Scientist: The site on Protein PHLOEM PROTEIN 2-LIKE A9-like, from Cucurbitaceae, mixes aromatic rings with lysines and arginines. How does a helical minibinder cover the greasy surfaces while accommodating the charges?

The target sequence is: MPFLGRRLIRPPSDPHFRAVTSVNTIGEDTFKIYPRALNITWGSDRRYWTIPRRDRTTDDEDEDYFAELKQVCWLEVTGSTNRDLVPEKTYKVSFGVSLGPDAFGWDDCSVYIMAKIGKKGNFRFQKVNLGIITTTTDPEISLIPFTELTVTVPTPRTNNNNDDLKLYFGLYDVWTNRWKGGLRIHYALVEMVIGSNNDTQTN

The 72-residue starting binder is: SRAEDLEVRFLRLQAIASGLSSEVRDEIIKLISDIIEIFQDLEEDEYDEDDLDELEEKIDELERIIEAALAQ

Structure prediction before any mutation:
């Protein structure tokens, strides 16, 4: 069972995976965060997770590159953008995930996806029941949550510009009475919601 | 230490919450996320008794919600 507070004791080895690479920026304000740029509780313990040992290369397909949860009770995956976001703009937060053929434990409870602007900001969340994602032999990435999770960047309030405008996000299923496994995390995605580009076209 | 005692207390409350309804879990998930972040901050930075007071206040709030749910 994972224990959050082992970090405070400073153990000889850290069982958690801590981000070791930078967030990828695609275009002006799209952030694609591959597993090695995420913090993954119990991620350094191969009994619980398999984490890619190298950064994604141009030869990797998105469907072939993922961190895989073998089994845990405490699912916690977090990250942030590597720079402040644009004030007053709205950003969408999602995870690209799939389920392996032996996935289990997702039918009875929802996973929480949470996001905030600034370390001291208020989280917004959406839930997703991963049990509706079909296990299959063919890889297929689903973007979750299915109901969009958006946050709007506030206008900075201080004259000294001390506001933290990074987006912090997380994927949580921390209810310790449930084992779950077989989740594959391909990436997290933070993207600016651009006003409808020619919103007059609907077909 | 006080931080370690608060951590034990938090983990016990979390285990109880795991057996509660989804409505209770929706109510507390933001608070749980805040508490987790405070513990992470305590690991990364020096902290004082004011930091532990803030942490304790959030854990007290979590306990009140869980105890109210158990009384139902």
């Amino acid at each position: 069972m994972p224990f959050l507070g082992r970090r405070l004791i400073r153990p000889p080895s850290d069982p958690h995976f801590r981000a070791v690479t930078s967030v990828n920026t695609i275009g002006e304000d799209t952030f694609k965060i591959y597993p090695r740029a995420l913090n993954i509780t119990w991620g350094s313990d191969r009994r619980y997770w398999t984490i890619p040992r190298r950064d994604r290369t141009t030869d990797d397909e998105d469907e072939d590159y993922f961190a895989e949860l073998k089994q845990v009770c405490w699912l916690e995956v977090t990250g942030s953008t590597n720079r402040d976001l644009v004030p007053e703009k709205t950003y969408k937060v999602s995870f690209g995930v799939s389920l392996g053929p032996d996935a289990f434990g997702w039918d009875d409870c929802s996973v929480y996806i949470m996001a905030k602007i600034g370390k001291k900001g208020n989280f917004r969340f959406q839930k997703v029941n991963l049990g509706i994602i079909t296990t299959t032999t063919d890889p297929e990435i689903s973007l979750i949550p299915f109901t969009e999770l958006t946050v709007t960047v506030p206008t900075p309030r201080t004259n000294n510009n001390n506001d933290d405008l990074k987006l912090y996000f997380g994927l949580y299923d921390v209810w310790t009475n449930r084992w779950k496994g077989g989740l594959r995390i391909h990436y997290a995605l933070v993207e600016m919601v651009i006003g409808s580009n020619n919103d007059t076209q609907t077909n | 230490s006080r931080a370690e005692d608060l951590e034990v207390r938090f983990l016990r409350l979390q285990a109880i919450a795991s057996g509660l309804s989804s409505e209770v879990r929706d109510e507390i998930i933001k608070l749980i996320s805040d508490i987790i972040e405070i513990f992470q901050d305590l690991e990364e930075d020096e902290y004082d008794e004011d930091d532990l007071d803030e942490l304790e206040e959030k854990i007290d709030e979590l306990e009140r919600i869980i105890e109210a749910a158990l009384a139902q």

Colleague: Every structure here is predicted, and each outcome reflects a computed assessment of the interface, with nothing measured. Each design is compared with the reference, the best binder so far, initially the starting sequence.

Scientist: Binder I36, in helix 2, rests against target L4 and W74. What does I36Y do?

Colleague: It is predicted to be damaging. No reliable binding arrangement emerges, so I can only infer that tyrosine is too bulky or polar for this spot.

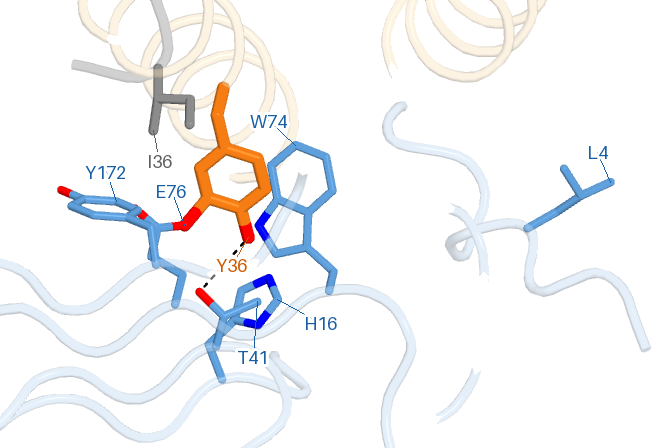
I36Y is shown near target L4, W74, E76 and Y172, with the old side chain gray, the new one orange and target residues blue. Here and below, any dashes link polar atoms that lie close in one sampled model; the discussion ignores those that don't recur across predictions.

Scientist: And S22V? That helix 2 serine only grazes target Y112.

Colleague: Predicted binding is weaker, and the binder's placement becomes uncertain. Such a marginal contact does not explain the result.

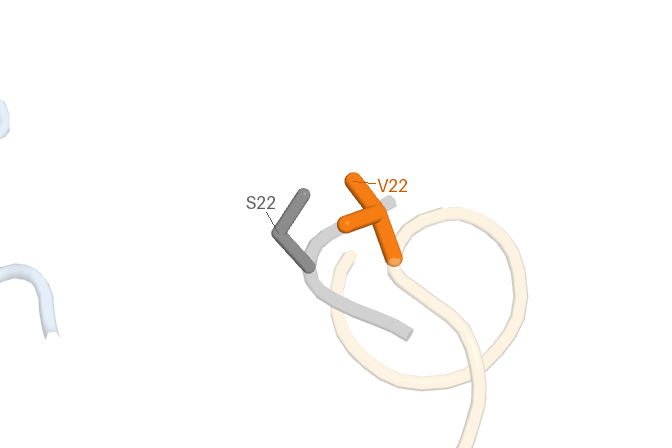
S22V is shown with no target residue near enough to draw.

Scientist: Binder I29, also in helix 2, nestles among target Y112, M114, F125 and W175. How does I29V fare?

Colleague: It underperforms in silico, with no dependable model of the complex. Valine is one carbon smaller and may fill this hydrophobic space less completely.

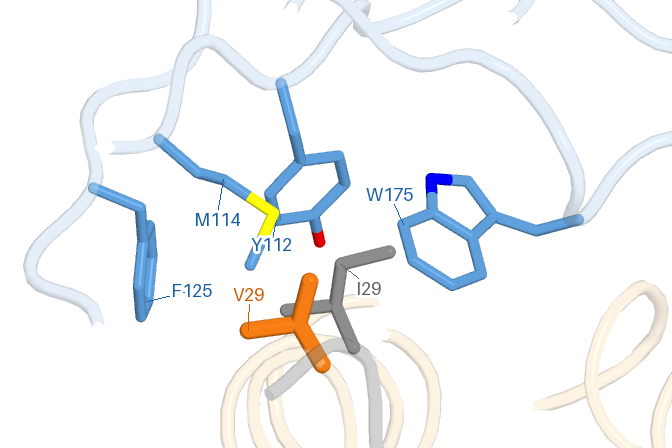
I29V is shown with target Y112, M114, F125 and W175.

Scientist: What about R25Y, where the helix 2 arginine lies against target W175?

Colleague: The mutation is predicted to be harmful. Its contacts cannot be assigned with confidence, but a long, rigid tyrosine may fit poorly where arginine can bend.

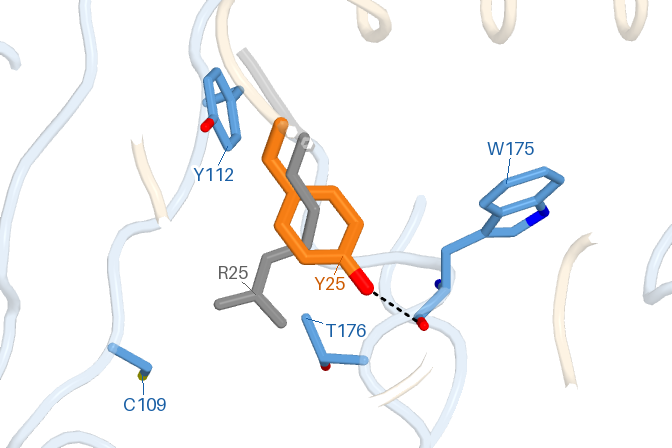
R25Y is shown with target C109, Y112, W175 and T176.

Scientist: Back at binder I29, with target Y112, M114, F125 and W175 around it, what happens with I29A?

Colleague: Predicted binding is weaker, and no convincing orientation appears. As with valine, the likely cost is lost hydrophobic contact, since alanine offers just a methyl group.

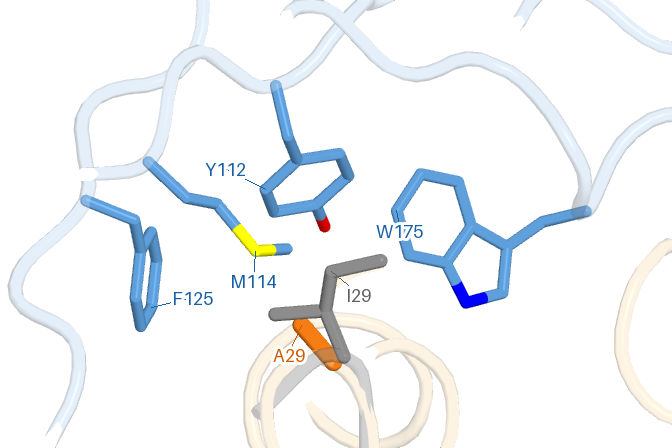
I29A is shown with target Y112, M114, F125 and W175.

Scientist: And I29W, which puts a large ring system among those same neighbors?

Colleague: That is predicted to be damaging, so the starting binder remains the reference. The complex is again uncertain. With both smaller and larger replacements losing, isoleucine's shape probably matters.

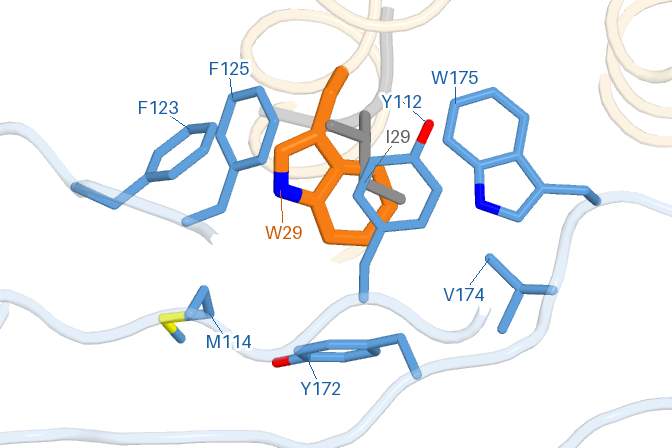
I29W is shown amid target Y112, M114, F123, F125 and W175.

Scientist: In helix 1, binder Q14 touches target W74 and hydrogen bonds to the backbone of target V174. What does Q14N do?

Colleague: It is predicted to be advantageous and becomes the reference. Asparagine keeps the backbone hydrogen bond but gives up the W74 contact. Its shorter side chain may make that bond with less flexibility to lose.

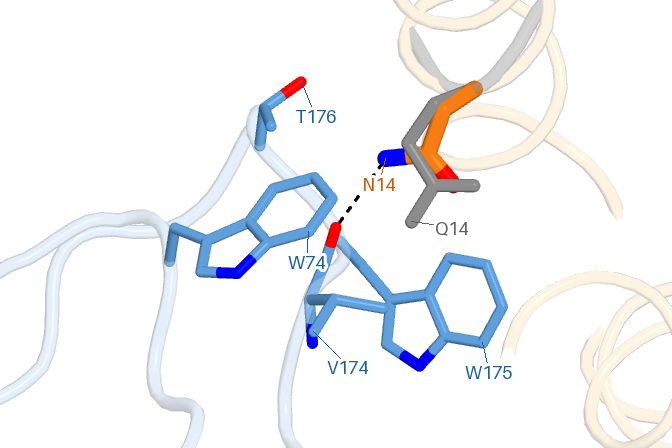
Q14N is shown with target W74, V174, W175 and T176.

Scientist: Here binder R25 leans on target W175 and sits near target R178. How does R25H compare?

Colleague: Predicted binding is much stronger, making Q14N+R25H the reference. Histidine contacts both Y112 and W175 of the target. Its compact, mostly neutral ring probably suits these aromatics while easing repulsion from R178. Tyrosine also removes the charge, so fit seems to count too.

Other contacts shift and may contribute. Binder L11 reaches target W74, binder N14 hydrogen bonds to target W175, and binder I29 trades target M114 for F123. Binder S18 loses its bond to the backbone of target T176.

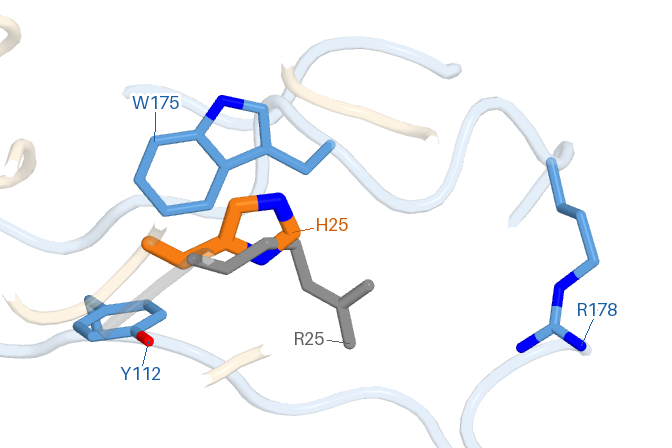
R25H is shown with target Y112, W175 and R178.

Scientist: Binder E43, in helix 2, touches target L8, hydrogen bonds through its backbone to target R10, and forms a salt bridge with target R18. What about E43D?

Colleague: It is predicted to be tolerated, ranking about level, and the reference keeps E43. Aspartate retains only the salt bridge, suggesting that charge matters more here than length.

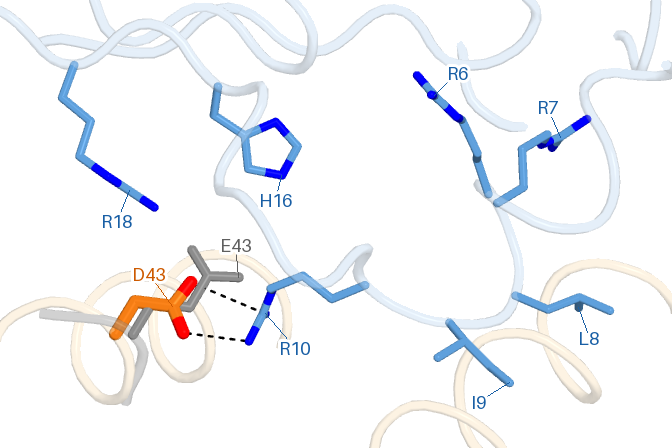
E43D is shown with target R7, L8, R10 and R18.

Scientist: What does H25N do, replacing the binder histidine that meets target Y112 and W175?

Colleague: It underperforms badly in silico and yields no trustworthy bound structure. Asparagine can mimic some of histidine's hydrogen bonding, but probably lacks the surface to cover those rings.

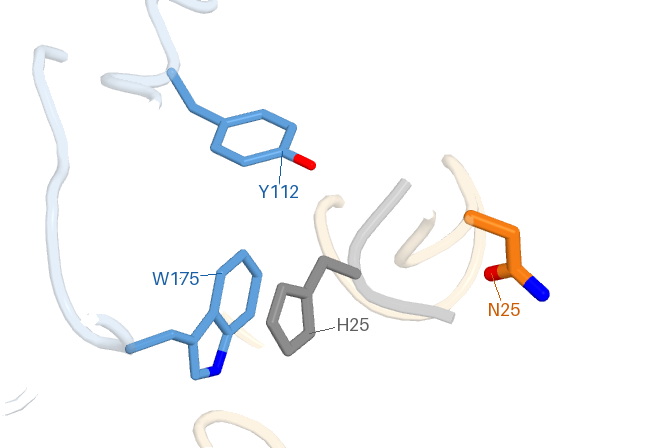
H25N is overlaid on the earlier design's pose, with target Y112 and W175.

Scientist: Binder A17, in helix 1, just brushes target W175. How does A17F do?

Colleague: It is predicted to be very harmful. Phenylalanine does settle against W175, and some contacts appear elsewhere, including binder F10 with target L4. However, binder N14 loses its hydrogen bond to W175, binder L11 leaves target W74, and binder I29 leaves target F123. The added bulk may push the interface out of a better arrangement.

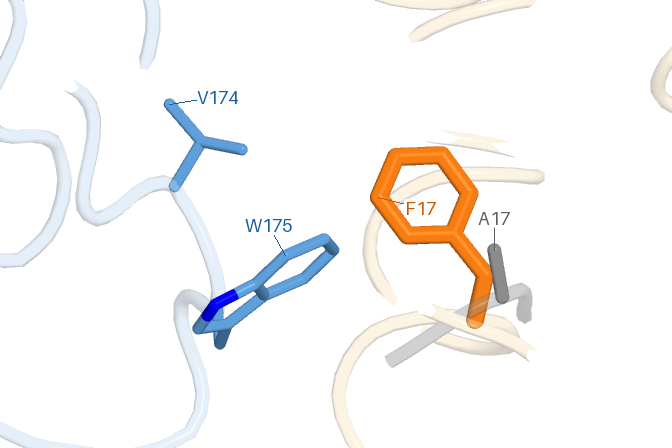
A17F is shown with target V174 and W175.

Scientist: And I28N? That helix 2 isoleucine sits against target W175.

Colleague: Predicted binding is far weaker, with the binder's position left unresolved. A polar amide probably makes a poor substitute for hydrocarbon beside the tryptophan, and asparagine may also destabilize the helix.

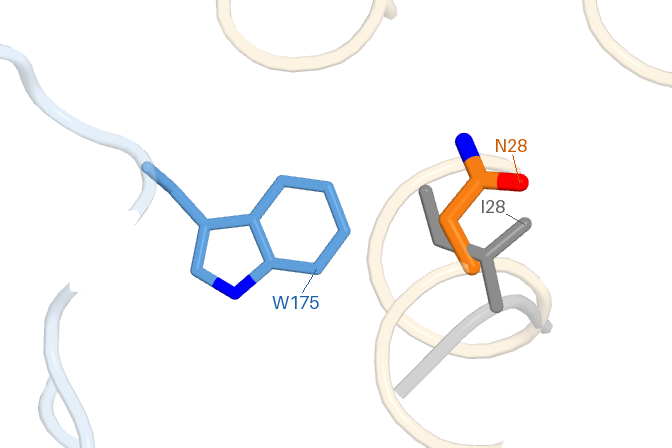
I28N is shown with target W175.

Scientist: Binder E37, in helix 2, forms salt bridges with target K116 and K119 and lies along the latter. What happens with E37F?

Colleague: It is predicted to be helpful, so the reference becomes Q14N+R25H+E37F. Phenylalanine fits against target T78, M114, K116 and Y168. Covering this strand surface plausibly repays the lost salt bridges, which often contribute little when exposed to water. Meanwhile, binder N14 gains contact with target W74 as binder F10 loses it, and binder Q40 drops a hydrogen bond to target E76.

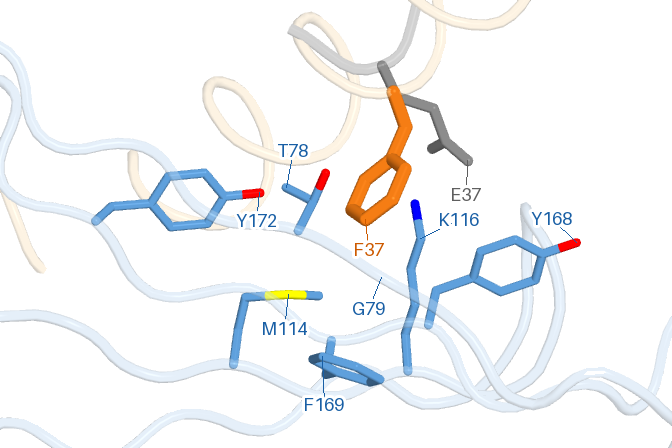
E37F is shown with target T78, M114, K116 and Y168.

Scientist: In this reference, binder I29 contacts target Y112, F123, F125 and W175. What does I29W do here?

Colleague: It is predicted to be severely damaging. The tryptophan keeps target Y112 and F125 but exchanges F123 and W175 for Y172 and V174. Despite new contacts elsewhere, binder N14 loses target W74 and W175, and binder D26 loses target F125. The large ring seems to fit only by disturbing its neighbors.

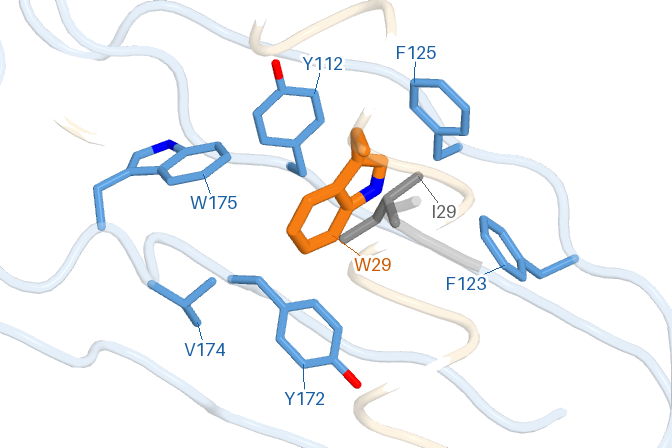
I29W is shown with target Y112, F123, F125, Y172, V174 and W175.

Scientist: Binder I32, in helix 2, also touches target W175. What about I32F?

Colleague: It is predicted to be harmless, with about equal standing, so the reference keeps I32. Phenylalanine holds W175 and reaches target W74, Y172 and V174, while binder S18 loses its hydrogen bond to target N177. The gains and losses may cancel.

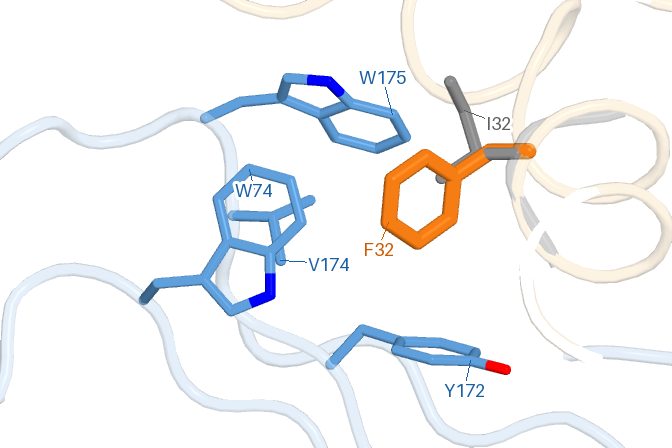
I32F is shown with target W74, Y172, V174 and W175.

Scientist: Which design ranks highest overall?

Colleague: Q14N+R25H+E37F, which greatly outperforms the start in silico and has a confidently predicted interface. Its sequence is: SRAEDLEVRFLRLNAIASGLSSEVHDEIIKLISDIIFIFQDLEEDEYDEDDLDELEEKIDELERIIEAALAQ

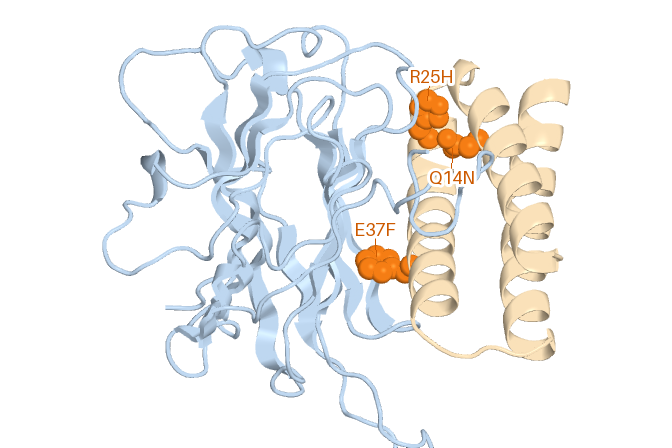
The whole complex shows the target in pale blue and the binder in pale orange, with the Q14N+R25H+E37F side chains as orange spheres.

Scientist: What does this target want from a binder?

Colleague: The predictions favor closely fitted side chains around target W175 and its neighboring aromatics. On the binder, that means histidine's compact ring at 25, isoleucine at 28 and 29, and isoleucine or phenylalanine at 32. They also favor a short amide at binder position 14 to bond with the target backbone, and phenylalanine at 37 to cover the strands. Around this core, binder D26, D34, D41 and E43 are modelled pairing with target K127, K116, K119 and R18, respectively, and either acid serves at 43.

On the binder, the predictions argue against shrinking or enlarging I29, adding large rings at 17 or 36, using tyrosine at 25, placing asparagine at 25 or 28, and putting valine at 22. Extra bulk appears useful only where it leaves the central contacts intact.